Interviewer: The target is an MmcQ/YjbR family DNA-binding protein from Weissella, with this sequence: MNKTDKLQPLQEMAIAYANSLPGAKAYWRDDWETYYFDIMGKMFGIVHDNVITLKNDPYINTELREQFPFIIPGYHMNKQHWNSIVVDKNEFPDDGVKKLIHDSYDLVVKNMSKKQQAELQLRIDLGQL

The starting minibinder is: DEEYEALKSPEGFKAQAGKIIGVIDLLDDDESVLDGFSEETQAAFKEFREIVNANPKATVSEVRKLLISLGLLRAFYELMKKYIDQ

Modelled complex:
Amino acid sequence: MNKTDKLQPLQEMAIAYANSLPGAKAYWRDDWETYYFDIMGKMFGIVHDNVITLKNDPYINTELREQFPFIIPGYHMNKQHWNSIVVDKNEFPDDGVKKLIHDSYDLVVKNMSKKQQAELQLRIDLGQL
Amino acid sequence: DEEYEALKSPEGFKAQAGKIIGVIDLLDDDESVLDGFSEETQAAFKEFREIVNANPKATVSEVRKLLISLGLLRAFYELMKKYIDQ
């Protein structure tokens, strides 16, 4: 994938939503040729090709794959911690995808040290100056 | 091993950028994946992780050079095959 490839509407929504979360940025990494969802230097999502790849609890990831054929083990990622939404087969409404993005963000923030979480809160309070 | 030999070149390494991201994330998430390596190799991976985490804008080329300089390219490939390609 390169930056000039047309993103599918679901991927555009996912990037915009991830970028809107407190302290988060979603951006194109030119050398790596992917969109990266970043919070405090930690990844909580990837957009490339025909997927949106997000982190979740391994048990939830397994349950989602069992229930939904358009949810697959994380493409190019650790299969326990990551799932991918196959974009052109997705049947979730936008709010369902947003929930999964927010869950990924929350999981990554929760696993940060208390010092990192305090730093994040300070950045949010200062408007990410 | 043709796949491993391809990783030695800058072009072959860059072609695997998606999976390289996956291994970097794995190293940050689960240190136990290193348990099968020597203590020297485990220490080298910890140094790799610290440098990469300190340089979030590192390029693919910089990551490749770092892995080679730390003697980690084969071990990194083994993690890719075991955890990412599965």

Designer: All structures and binding effects here are computed predictions, not laboratory measurements.

Interviewer: The first step edits the binder with G18L, I21L, D28N and I68E. G18 grazes target H76, I21 rests against target W32 and M43, D28 forms a salt bridge with target K42, and I68 has no steady partner. What happens?

Designer: The design ranks higher and becomes the current lead. L18 reaches target T34, H48 and H76, L21 adds target Y36, and N28 loses the salt bridge. The leucines probably fill the surface better, though no single edit can take the credit.

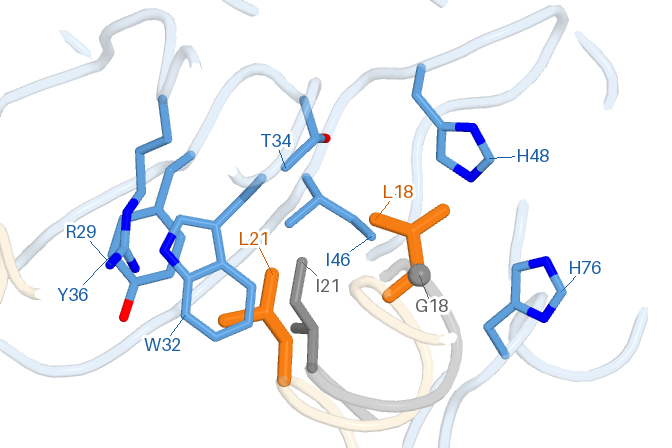
I21L and G18L near target W32, T34, Y36, H48 and H76, with old side chains gray, new ones orange and target residues blue. These views use one predicted model apiece and draw its polar contacts as dashes; the description keeps to bonds found in a majority of the models.

Interviewer: Next come A17L, I20R and P56L. A17 and I20 lie against target W32, while P56's backbone hydrogen-bonds to target R29.

Designer: Predicted binding is far weaker. Those contacts persist, and L17 and L56 add target E33 and G41 respectively, but binder A58 loses its backbone bond to target R29. Charged arginine may suit the tryptophan's nonpolar surroundings poorly.

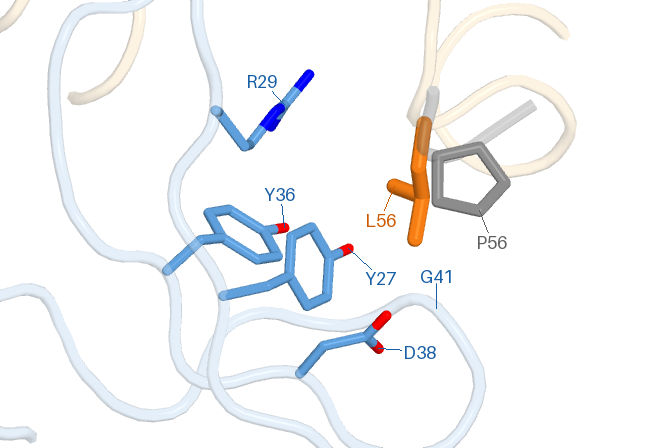
P56L beside target R29 and G41.

Interviewer: What about V60R, S61Y and I84L? V60 touches target D31 and W32, S61 brushes that aspartate, and I84 covers target H76, M77 and N78, with a backbone bond to target K79.

Designer: That ranks lower. R60 gains a salt bridge to target D31, but binder K14 loses its own. L84 lets go of target H76 and K79, suggesting that isoleucine's branching fits this loop better.

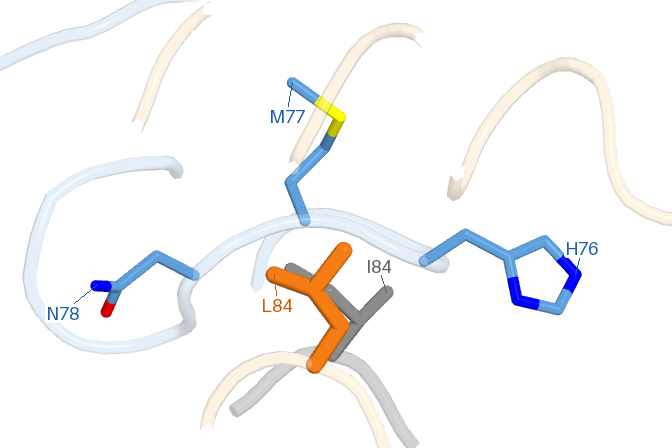
I84L with target H76, M77 and N78.

Interviewer: Then L21S, D25I, V63K and I84W. L21 and V63 share target W32, D25 bonds with target K55 and W82, and I84 lies along that same loop.

Designer: It ranks far lower, and the binder cannot be placed reliably, so the new contacts are unknown. Putting polar groups beside target W32 while removing the aspartate's bonds could plausibly undo the interface.

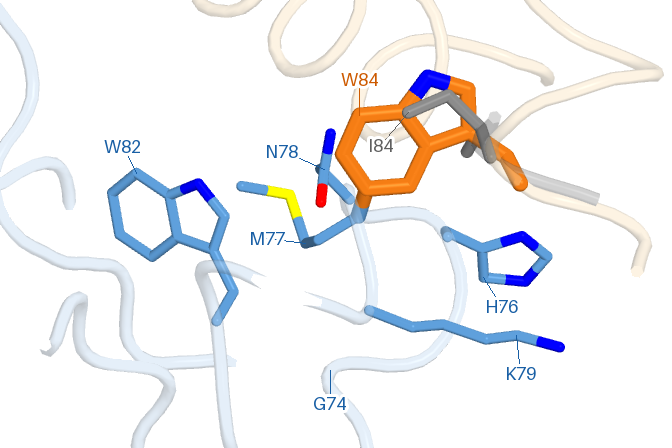
I84W near target H76, M77, N78 and K79.

Interviewer: How do L18S, G22L and E31S fare? L18 spans target T34, H48 and H76, G22 skims target H76 and M77, and binder E31 makes no lasting contact.

Designer: Predicted binding is much weaker. S18 keeps only target H48, L22 meets target Y75 and W82, and the binder shifts, pulling its I84 off target M77 and N78. Lost bulk at 18 and crowding at 22 may both contribute.

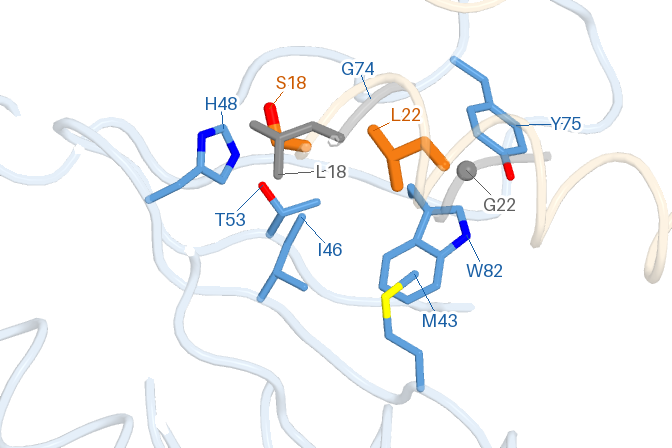
L18S and G22L near target H48, Y75 and W82.

Interviewer: And L18N, I20L and V60Y? L18 holds the patch just described, while I20 and V60 lean on target W32.

Designer: This ranks far below the current lead. N18 retains only target H76. L20 and Y60 keep their partners, but binder A17 leaves target W32. Asparagine is close to leucine in size, so nonpolar character probably matters at 18 too.

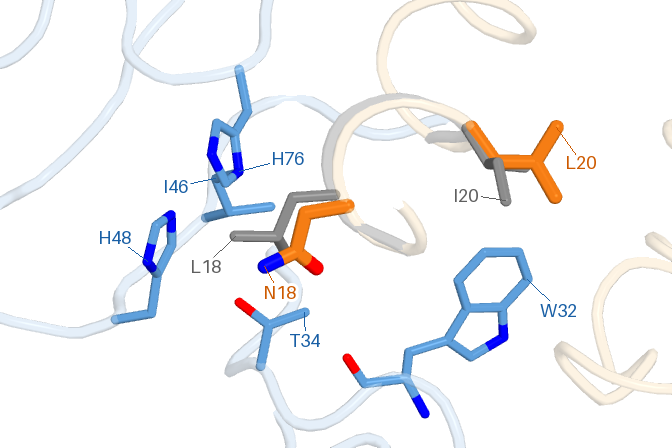
L18N and I20L with target W32, T34, H48 and H76.

Interviewer: Now K14R, K19S, D25L and L26V. K14 pairs with target D31, K19 touches target H76, D25 bonds with target K55 and W82, and L26 grazes target N78.

Designer: Predicted binding comes out far weaker. R14 keeps the salt bridge, S19 hydrogen-bonds to target H76, and V26 remains marginal. L25 nestles against target M43, M77 and W82, but that probably cannot replace aspartate's charge pairing and hydrogen bond.

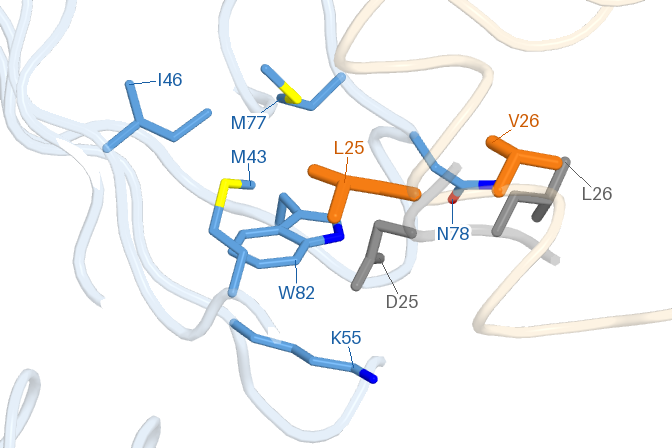
D25L and L26V among target M43, K55, M77, N78 and W82.

Interviewer: Take A17P, D29T and F76M. A17 contacts target W32, D29 forms a salt bridge with target K55, and F76 has no regular target partner.

Designer: Predicted binding is stronger, and these edits join the current lead. P17 stays on target W32, while T29 hydrogen-bonds to target K55 and fits against both it and target H81. Threonine may sit more snugly, and proline may steady the start of its helix.

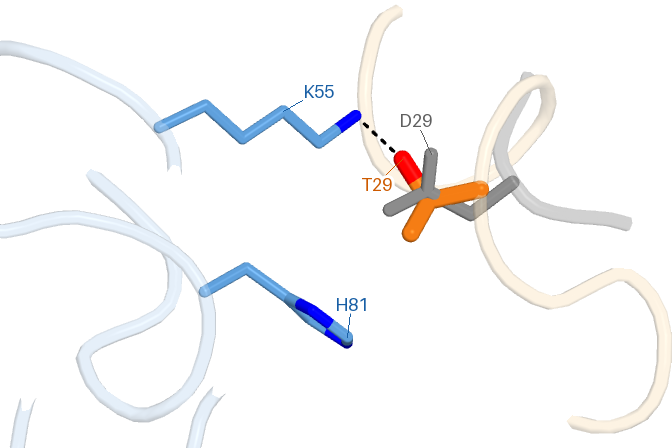
D29T beside target K55 and H81.

Interviewer: L18G, L21I and T29D restore starting residues. L18 covers target T34, H48 and H76, L21 reaches target W32, Y36 and M43, and T29 meets target K55 and H81.

Designer: The design ranks far lower. G18 hardly reaches the target, and I21 loses target Y36. D29 pairs with target K55, but binder D25 stops doing so. Emptying the space the leucines fill is a likely cost.

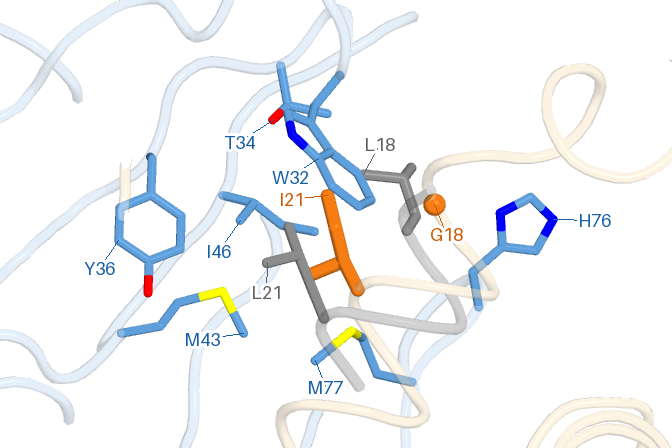
L21I and L18G near target W32, T34, Y36, M43 and H76.

Interviewer: What of S9T, Q16N and E50D? None of the old residues touches the target consistently.

Designer: This ranks higher and carries forward as the current lead. N16 just brushes target H76, and binder L18 adds target I46, while contacts elsewhere lapse. These small changes don't clearly explain the gain.

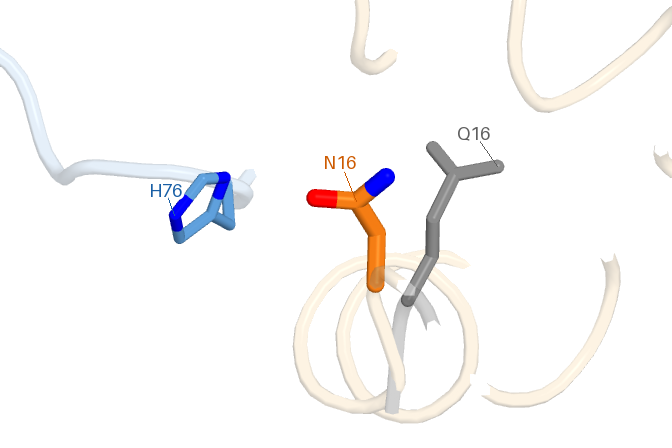
Q16N beside target H76.

Interviewer: Next are K19N, D25A and N28Y. K19 rests on target H76, D25 bonds with target K55 and W82, and N28 lies against target K42.

Designer: Predicted binding is weaker. N19 hydrogen-bonds to the histidine, and Y28 keeps its neighbor. A25 still touches target W82, but a methyl group cannot make aspartate's polar bonds, which may explain the drop.

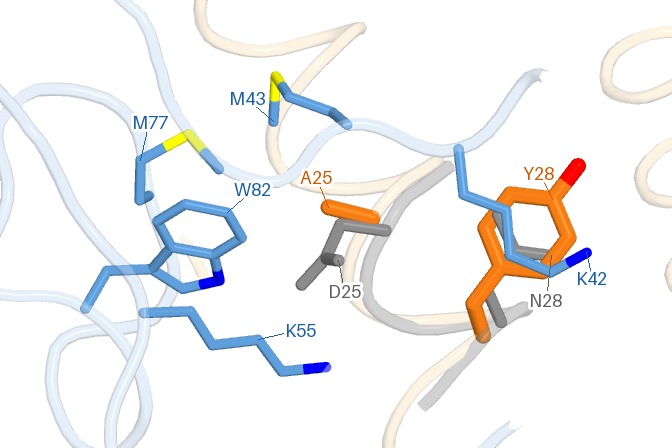
D25A and N28Y with target K42, K55 and W82.

Interviewer: How about D25E, N28E and T29D? D25 and T29 share target K55, and N28 adjoins target K42.

Designer: It ranks lower. E28 and D29 form salt bridges to target K42 and K55 respectively. E25 lies against target M43, M77 and W82 without aspartate's bonds, so length seems to matter at 25 as well as charge.

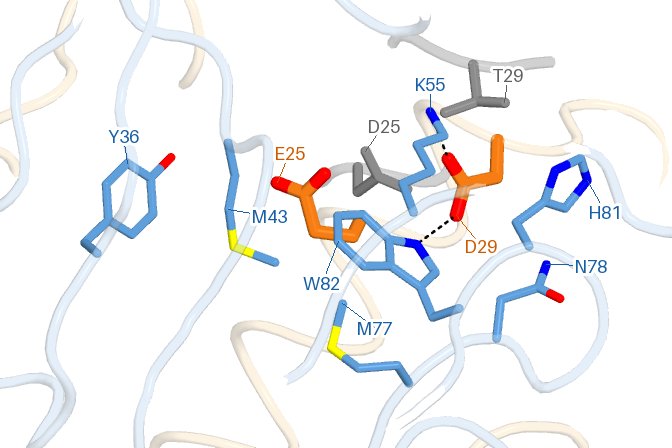
D25E and T29D near target M43, K55, H81 and W82.

Interviewer: Consider L26N, T29V, Y83F and I84A. L26, Y83's backbone and I84 all meet target N78, and T29 hydrogen-bonds to target K55.

Designer: Here predicted binding is much weaker. N26 hydrogen-bonds to target N78, but V29, F83 and A84 make only glancing contact. Valine lacks threonine's hydroxyl and alanine lacks isoleucine's reach, both plausible costs.

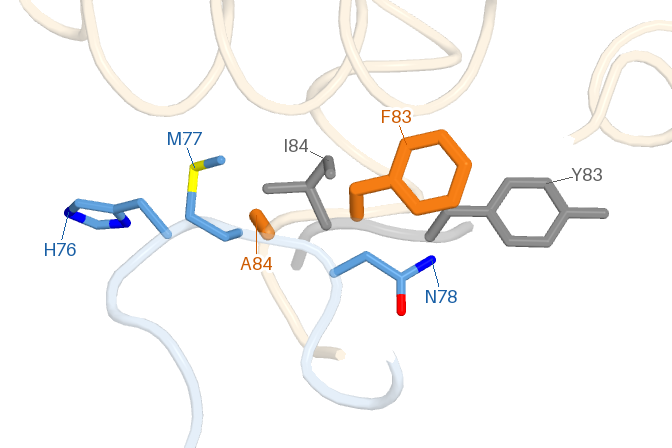
I84A and Y83F beside target H76, M77 and N78.

Interviewer: And N28E, V60F, V63I and I84E? N28 touches target K42, both valines contact target W32, and I84 covers target H76, M77 and N78.

Designer: That combination ranks far lower. E28 gains a salt bridge, and F60 and I63 keep their partners, but E84 retains only the backbone bond to target K79. Binder A58 also loses its bond to target W32. Lost loop packing and crowding near the tryptophan could be responsible.

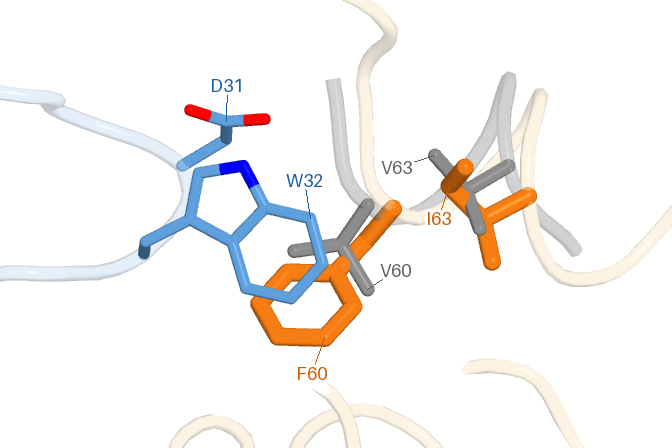
V60F and V63I with target D31 and W32.

Interviewer: Then K19R, T29D, T59S and V60F. K19 meets target H76, T29 meets target K55 and H81, and T59 and V60 sit against target D31.

Designer: Predicted binding is far weaker. D29 pairs with target K55 but leaves target H81, and binder Y83 loses its bond to target N78. The other edited residues keep their partners, so the contacts hardly account for so large a fall.

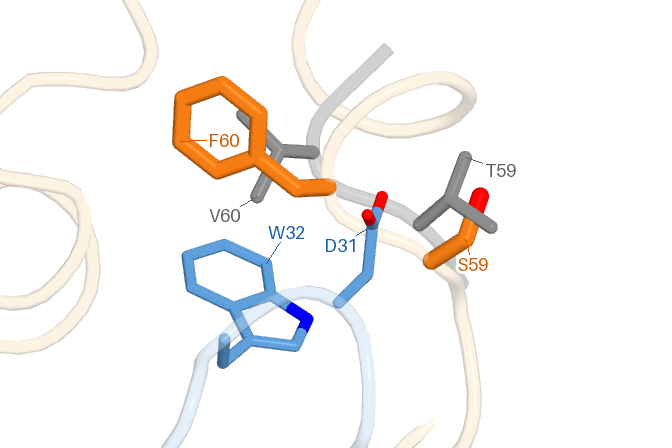
V60F and T59S beside target D31 and W32.

Interviewer: What happens with L18G, N28D, T29D and E68I? L18 spans target T34, I46, H48 and H76, N28 and T29 touch target K42 and K55 respectively, and E68 has no steady partner.

Designer: It ranks much lower. Both aspartates form salt bridges with those lysines, I68 stays uninvolved, and G18 only grazes target H76. The added charge pairs apparently cannot offset losing the leucine's packing.

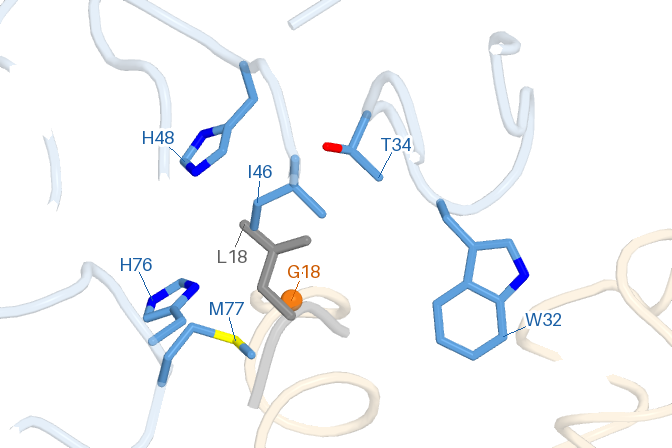
L18G near target T34, I46, H48 and H76.

Interviewer: Which design is best overall?

Designer: The current lead from the tenth step, which ranks far higher than the start. It carries S9T, Q16N, A17P, G18L, I21L, D28N, D29T, E50D, I68E and F76M.

Its sequence is: DEEYEALKTPEGFKANPLKILGVIDLLNTDESVLDGFSEETQAAFKEFRDIVNANPKATVSEVRKLLESLGLLRAMYELMKKYIDQ

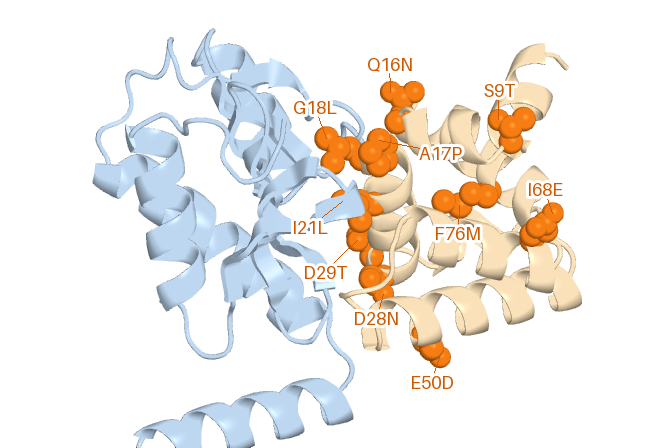
The final complex, with the target pale blue, the binder pale orange and side chains that differ from the start as orange spheres.

Interviewer: So what does this target want from a binder?

Designer: The edits come in groups, so each preference is an inference. The predictions favor nonpolar side chains around target W32, supplied by binder P17, I20, L21, V60 and V63. They also favor leucine at 18 across target T34, I46, H48 and H76, and isoleucine at 84 against the loop around target M77.

The favored polar residues are short: aspartate at 25 for target K55 and W82, and threonine at 29 for target K55 and H81. Binder K14 pairs with target D31, while the binder's backbone at 56, 58 and 60 holds target R29, D31 and W32.

Designs rank lower with glycine or polar residues at 18, bulky ones at 60, or any tested replacement of D25 or I84. Acids at 28 and 29 can form salt bridges, but the predictions favor designs with neutral, closely fitting side chains there.